# Side-chain choices for an antibody Fv against a Mesorhizobium death-on-curing toxin

The target is a death-on-curing family toxin from a type II toxin-antitoxin system of an unclassified Mesorhizobium, possibly one domain of it.

Target sequence: MSEPIWLNSQDIIEINKLVVAEKGENHALVLRDNLDGAVARARQVHAYESQDMLDLAVALMVAVARAHVFEQGNKRTGFIAADVFLKANGYHLTEDWDYLASLLIEVVEHRAQEHDLIDALEVFIEPFT

Starting Fv, heavy chain (HC) and light chain (LC): VH: QVQLVQSGAEVKKPGSSVKVSCKASGYAFSFHYIHWVRQAPGQGLEWMGWILIFLGLTQYNEKFKGRVTITADKSTSTAYMELSSLRSEDTAVYYCARDSYRLAYWGQGTTVTVSS VL: DIQMTQSPSSLSASVGDRVTITCKASQNIGYYLAWYQQKPGKAPKSLISSNNKLVSGVPSRFSGSGSGTDFTLTISSLQPEDFATYFCQQALSYPLTFGQGTKVEIK

Numbering runs sequentially along each chain, not by an antibody scheme. Binder residues carry HC or LC, and unlabelled residues belong to the target. All structures and effects here come from computation, not experiment.

The site has a helical face and an adjoining stretch of strands and loops. On the helical side, HC F31 sits against I15, L18, V19 and I80, while HC L52, F54, L55 and L57 cover neighbouring surface. HC F31 and Y33 both hydrogen-bond to K87. On the other side, HC CDR-H3 reaches T94 and E126, and the LC meets the target's C-terminal tail, E126 to T129.

## Trial 1: HC L57F/Y101E

The predicted effect of HC L57F/Y101E is strongly unfavorable for binding. In CDR-H2, leucine touches both I5 and A88, whereas phenylalanine keeps only I5. In CDR-H3, tyrosine rests against T94 and hydrogen-bonds to its backbone, but glutamate merely grazes H92 and T94. A new negative charge near acidic E95 may also hurt, though either replacement could be responsible.

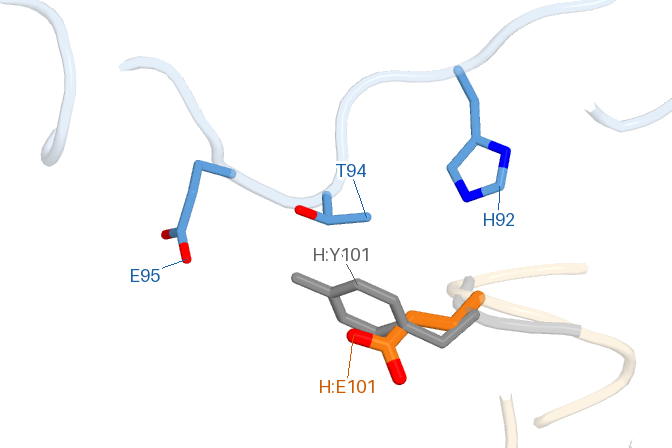
HC Y101E beside target H92, T94 and E95, with the old side chain gray, the new one orange and target residues blue. In every panel, a dashed line is a polar contact in that particular model; the text counts only contacts that most of the models share.

## Trial 2: HC F31H, LC L92M

With HC F31H and LC L92M installed, the Fv is predicted to be a far inferior binder. No reliable complex emerges, so the new contacts are unknown. HC F31 normally lies among aliphatic side chains, which plausibly suit a smaller, polar histidine poorly. LC L92 bonds to T129 through its backbone, something methionine could in principle retain.

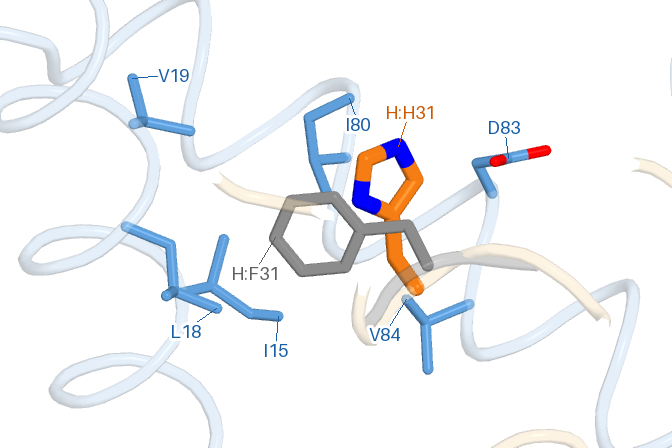
HC F31H with target I15, L18, V19, I80, D83 and V84.

## Trial 3: HC S30N/Y33N

The likely effect of HC S30N/Y33N is that binding gets much weaker. HC N30 makes fuller contact with L18 than serine does, and LC Y94 picks up F128. However, HC N33 hardly reaches K87, where tyrosine both lies against the residue and bonds to its backbone. Asparagine is probably too short for that job. The HC Y101 bond to T94 also disappears.

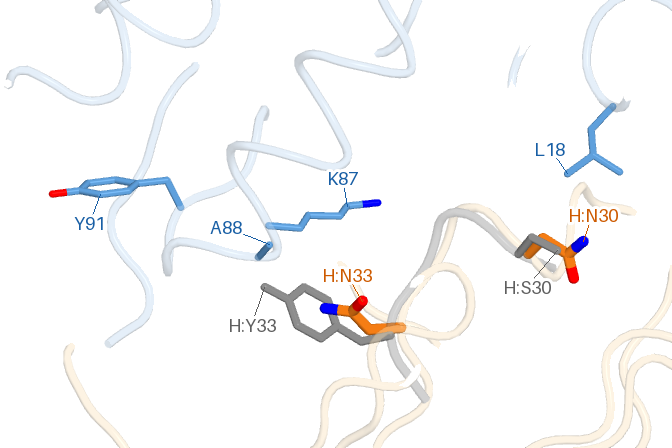
HC S30N/Y33N with target L18, K87, A88 and Y91.

## Trial 4: HC F54V/R102Q

For the HC F54V/R102Q variant, computed binding shows a loss relative to the best design so far. The HC F54 ring spans D11, E14, I15 and L18, while the smaller valine touches only V84. HC Q102 trades the E126 salt bridge for a backbone hydrogen bond with T129. New contacts elsewhere, including a salt bridge from HC K74 to E14, apparently fail to compensate.

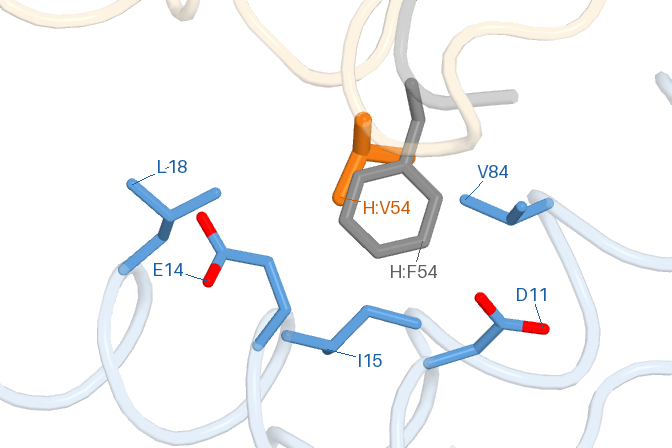
HC F54V with target D11, E14, I15, L18 and V84.

## Trial 5: HC Y33Q/D99W

Engineered into the best design so far, HC Y33Q/D99W is expected to loosen binding greatly. Both new side chains settle against F128, giving up the tyrosine's grip on K87 and the aspartate's marginal contact there. HC R102 switches from E126 to E95, and HC Y101 loses its T94 bond. Contact with F128 seems a poor substitute for holding K87.

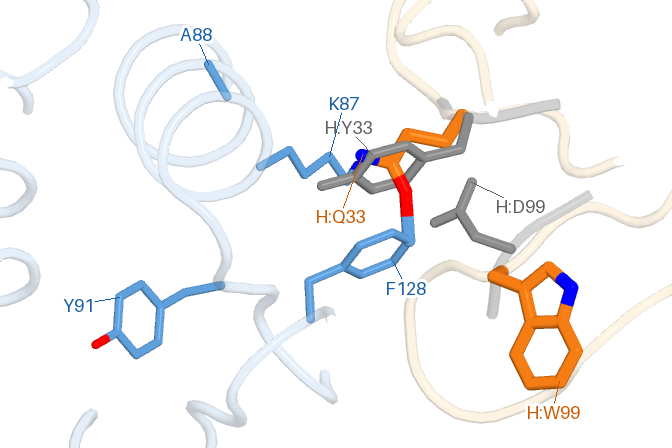
HC Y33Q/D99W with target K87, A88, Y91 and F128.

## Trial 6: HC L57R, LC S93N

HC L57R with LC S93N is computed to be strongly unfavorable for binding. Arginine keeps I5 but exchanges nonpolar contact with A88 for a hydrogen bond to its backbone, and HC Y101 again loses its T94 bond. LC position 93 only brushes T129 either way. A charged group may be costly on this nonpolar patch, although the contacts hardly explain so large a drop.

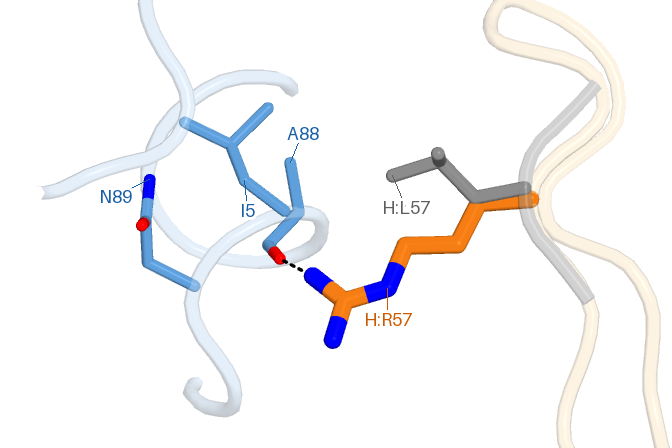
HC L57R with target I5, A88 and N89.

## Trial 7: HC Y33D/F54R

With HC Y33D/F54R installed, the model predicts a much poorer binder and cannot place it with confidence. Two aromatic contacts are exchanged for charges. Aspartate near K87 and arginine near D11 and E14 look complementary on paper, but neither offers the broad ring surface that probably matters here.

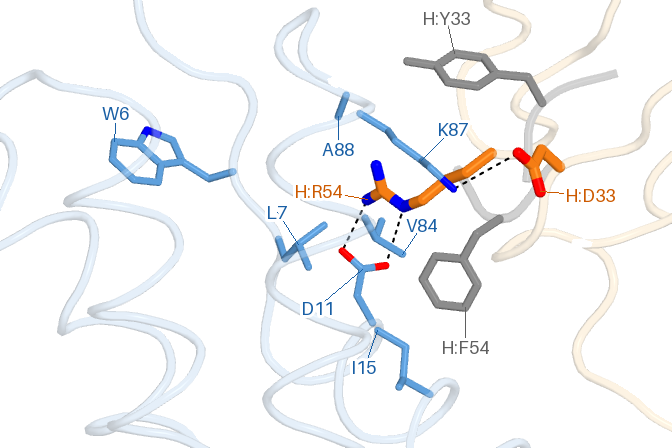
HC Y33D/F54R with target residues including D11, I15, V84 and K87.

## Trial 8: HC L52Q/L57V

HC L52Q/L57V most likely makes binding far weaker. The original leucines flank A88, with HC L52 also touching K87 and HC L57 touching I5. Glutamine adds polarity and valine shortens the reach, so either could spoil this fit. That remains an inference, since the variant has no dependable modelled position.

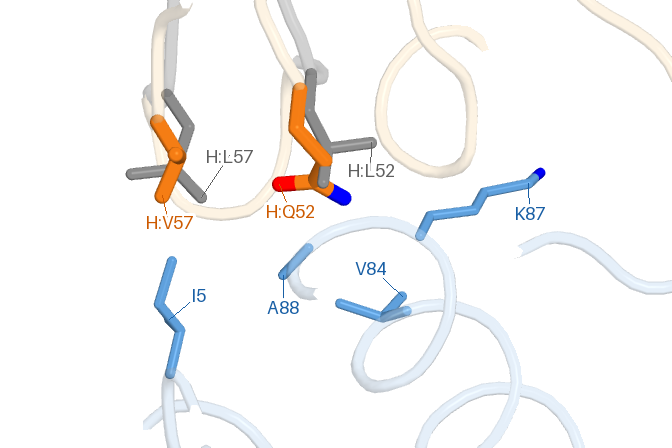
HC L52Q/L57V with target I5, V84, K87 and A88.

## Trial 9: HC F31V/L52Y

For HC F31V/L52Y, the predicted result is a large loss of binding against the best design so far. Again the docking is too uncertain to read. Valine may underfill the HC F31 site around I15 and I80, while tyrosine may crowd K87 and A88. Being largely hydrophobic does not appear to be enough.

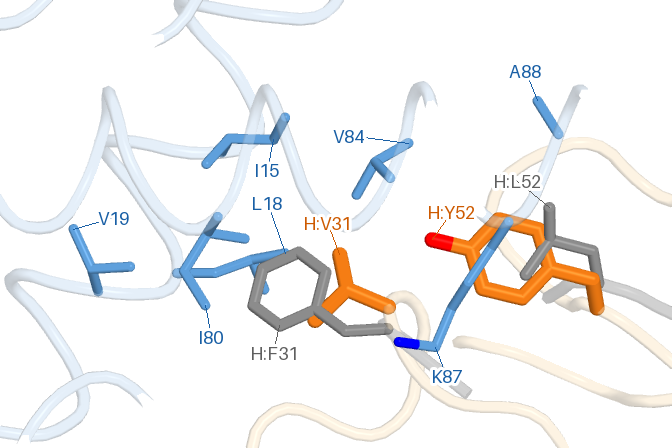
HC F31V/L52Y with target residues including I15, L18, I80, K87 and A88.

## Trial 10: HC Y101S/R102S

Built into the best design so far, HC Y101S/R102S roughly preserves predicted binding. HC S101 gives up T94 and only skims H92, E126 and F128, while HC S102 loses the E126 salt bridge and finds no stable partner. These CDR-H3 contacts thus look dispensable, so the lost T94 bond is unlikely to explain the earlier drops by itself. The serines are not kept.

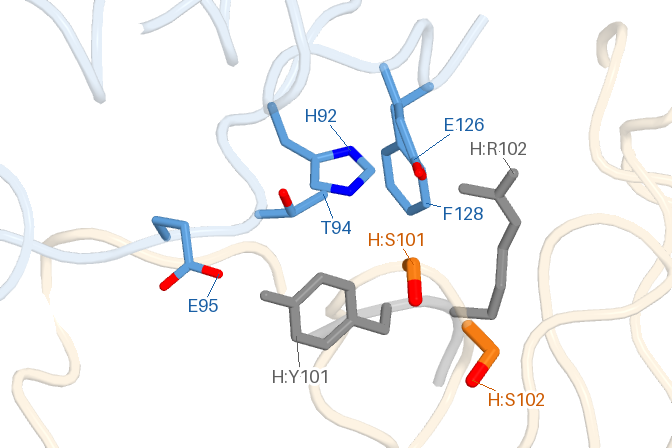
HC Y101S/R102S with target H92, T94, E95, E126 and F128.

## Trial 11: HC S100D, LC A91S

The computed effect of HC S100D with LC A91S is favorable for binding, and both are carried forward. Neither serine nor aspartate at HC 100 holds a lasting target contact, and LC S91 only just reaches F128, which alanine does not. LC Y94 gains F128, while the HC Y101 bond to T94 and the HC R102 bridge to E126 vanish. These contacts do not readily explain the gain.

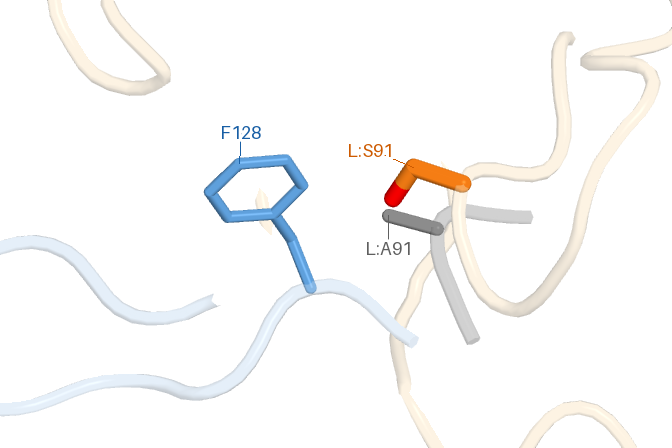
LC A91S beside target F128.

## Trial 12: HC F31L/Y101F

With HC F31L/Y101F installed, the Fv is expected to be an inferior binder. Leucine retains L18, I80 and the backbone bond to K87, but loses I15. HC F101, lacking the hydroxyl, moves from H92 and F128 to T94. Since position 101 has already tolerated serine, the smaller side chain at HC 31 is the likelier cause, though it is not tested alone.

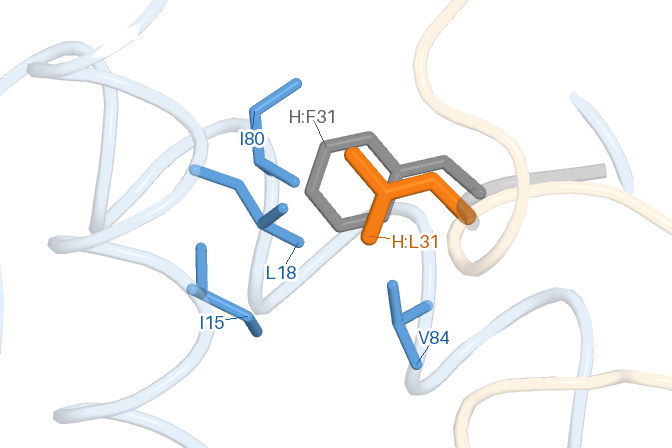
HC F31L with target I15, L18, I80 and V84.

## Trial 13: LC L92T/Y94L

LC L92T/Y94L likely leaves binding neither stronger nor weaker. In CDR-L3, LC T92 forms backbone hydrogen bonds with T129, where leucine now only grazes the tail. LC L94 gives up the tyrosine's contact with F128 and scarcely meets T129. The gain and loss may cancel, or both may be minor, and neither replacement is kept.

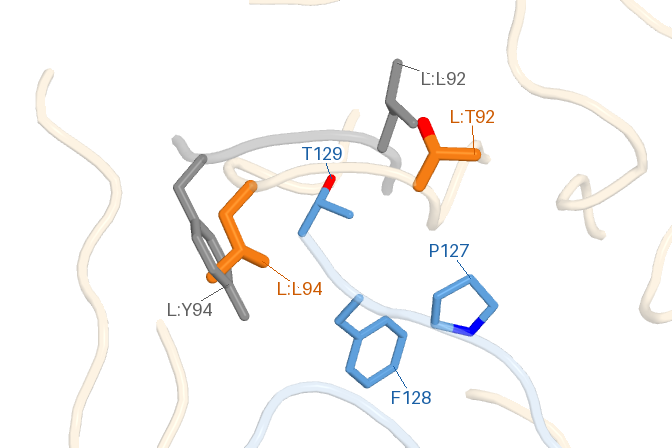
LC L92T/Y94L with target P127, F128 and T129.

## Trial 14: HC S30Y, LC L92I

For HC S30Y with LC L92I, modelled binding is about level with the best design so far. HC Y30 lies against L18 more fully than serine, while LC I92 stays marginal at T129. HC Y27 gains E22, HC F31 gains V84 and HC H35 gains F128. The extra contacts bring no clear benefit, and the pair is dropped.

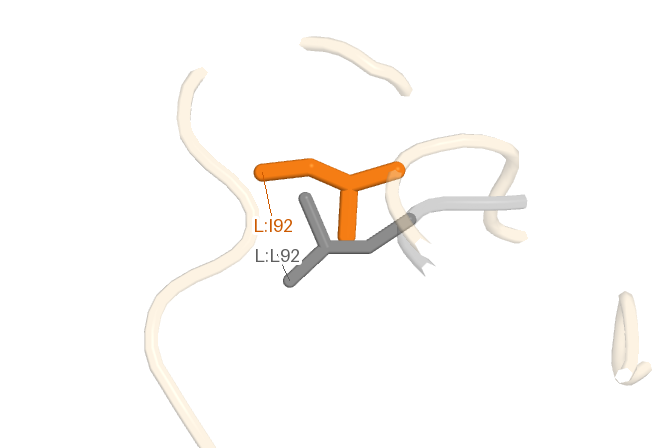
LC L92I, with no target residue close enough to be drawn.

## Trial 15: LC S50Y/Y94T

Introduced into the best design so far, LC S50Y/Y94T is predicted to loosen binding. In CDR-L2, serine only skims E126, whereas tyrosine rests against it and hydrogen-bonds to H92, which HC Y101 no longer touches. LC T94 leaves F128 for contact and a backbone bond with T129. Displacing those aromatic contacts may outweigh the new bonds, though losing the LC Y94 ring is tolerated in trial 13.

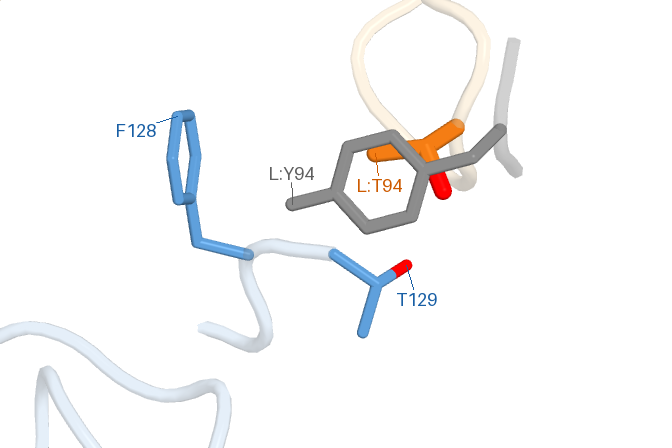
LC Y94T with target F128 and T129.

## Trial 16: HC S30H, LC Y32Q

HC S30H with LC Y32Q has a favorable predicted effect on binding, and both are kept. Histidine firms up the contact with L18, HC Y27 gains L18 and E22, and HC F31 gains V84. In CDR-L1, glutamine settles against E126, whereas tyrosine only brushes P127. Similar HC contacts bring no gain in trial 14, which hints that the flexible, polar LC Q32 helps, without isolating it.

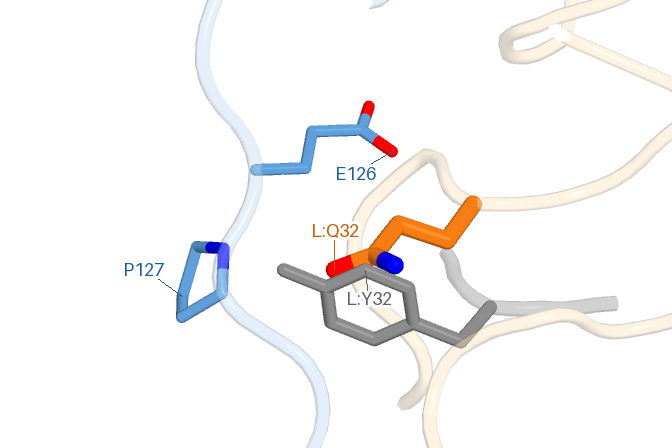
LC Y32Q with target E126 and P127.

## Trial 17: HC A28I/D99Q

With HC A28I/D99Q installed, the Fv is predicted to be a superior binder, and both replacements are retained. Isoleucine reaches L18 and E22, which alanine does not, taking over from HC Y27. HC F31 trades V84 for V19, HC F54 gains V84, and HC Y101 hydrogen-bonds to D83. Position 99 stays off the target before and after. Added nonpolar coverage is a plausible explanation, but removing the charge could also help by reshaping CDR-H3.

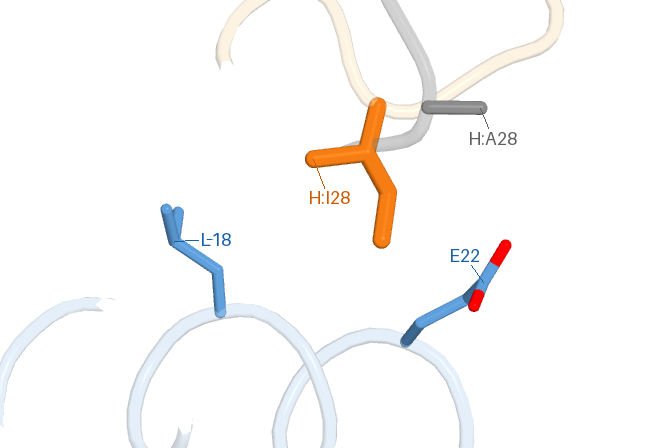
HC A28I with target L18 and E22.

## The final design

The overall best design comes from trial 17 and carries HC A28I/S30H/D99Q/S100D and LC Y32Q/A91S. It is predicted to bind far better than the start, with a confidently modelled interface.

Final sequence: VH: QVQLVQSGAEVKKPGSSVKVSCKASGYIFHFHYIHWVRQAPGQGLEWMGWILIFLGLTQYNEKFKGRVTITADKSTSTAYMELSSLRSEDTAVYYCARQDYRLAYWGQGTTVTVSS VL: DIQMTQSPSSLSASVGDRVTITCKASQNIGYQLAWYQQKPGKAPKSLISSNNKLVSGVPSRFSGSGSGTDFTLTISSLQPEDFATYFCQQSLSYPLTFGQGTKVEIK

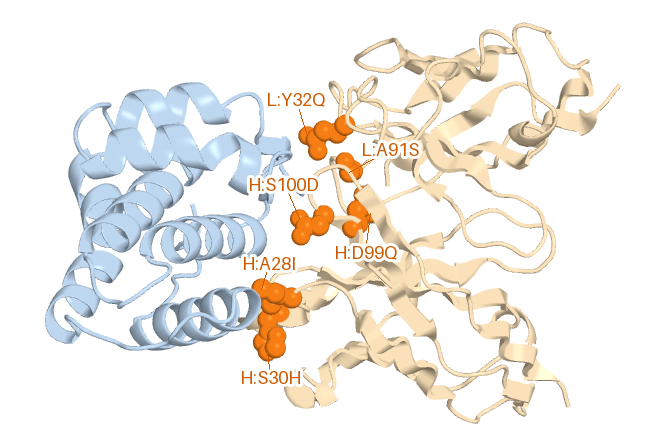
The whole final complex, with the target pale blue, the binder pale orange and side chains that differ from the start as orange spheres.

## What this target wants from a binder

On the helical face, the predictions favor a close-fitting aromatic and aliphatic core. That means HC F31 against I15, L18, V19 and I80, HC F54 across D11, E14, I15 and V84, and HC Y33 holding K87. Leucines at HC 52, 55 and 57 cover A88, V84, L7 and I5, although HC 55 is never varied. HC I28 and H30 extend the coverage around L18.

Beside that core, the favored design uses polar partners. In the final model, HC D100 forms a salt bridge with K87, HC Y101 bonds to D83 and HC R102 pairs with E95, though the last two positions tolerate serine in the starting design. At the tail, LC Q32 bonds to the P127 backbone, LC S50 bonds to E126, LC S91 and Y94 meet F128, and LC L92 holds T129 through its backbone.

The predictions argue against shrinking, enlarging or adding charge to the core. Every variant altering HC 31, 33, 52, 54 or 57 is computed to bind worse, even when it gains a hydrogen bond or salt bridge. All replacements come in pairs, so individual credit is uncertain, but the pattern favors preserving that core and refining its edges.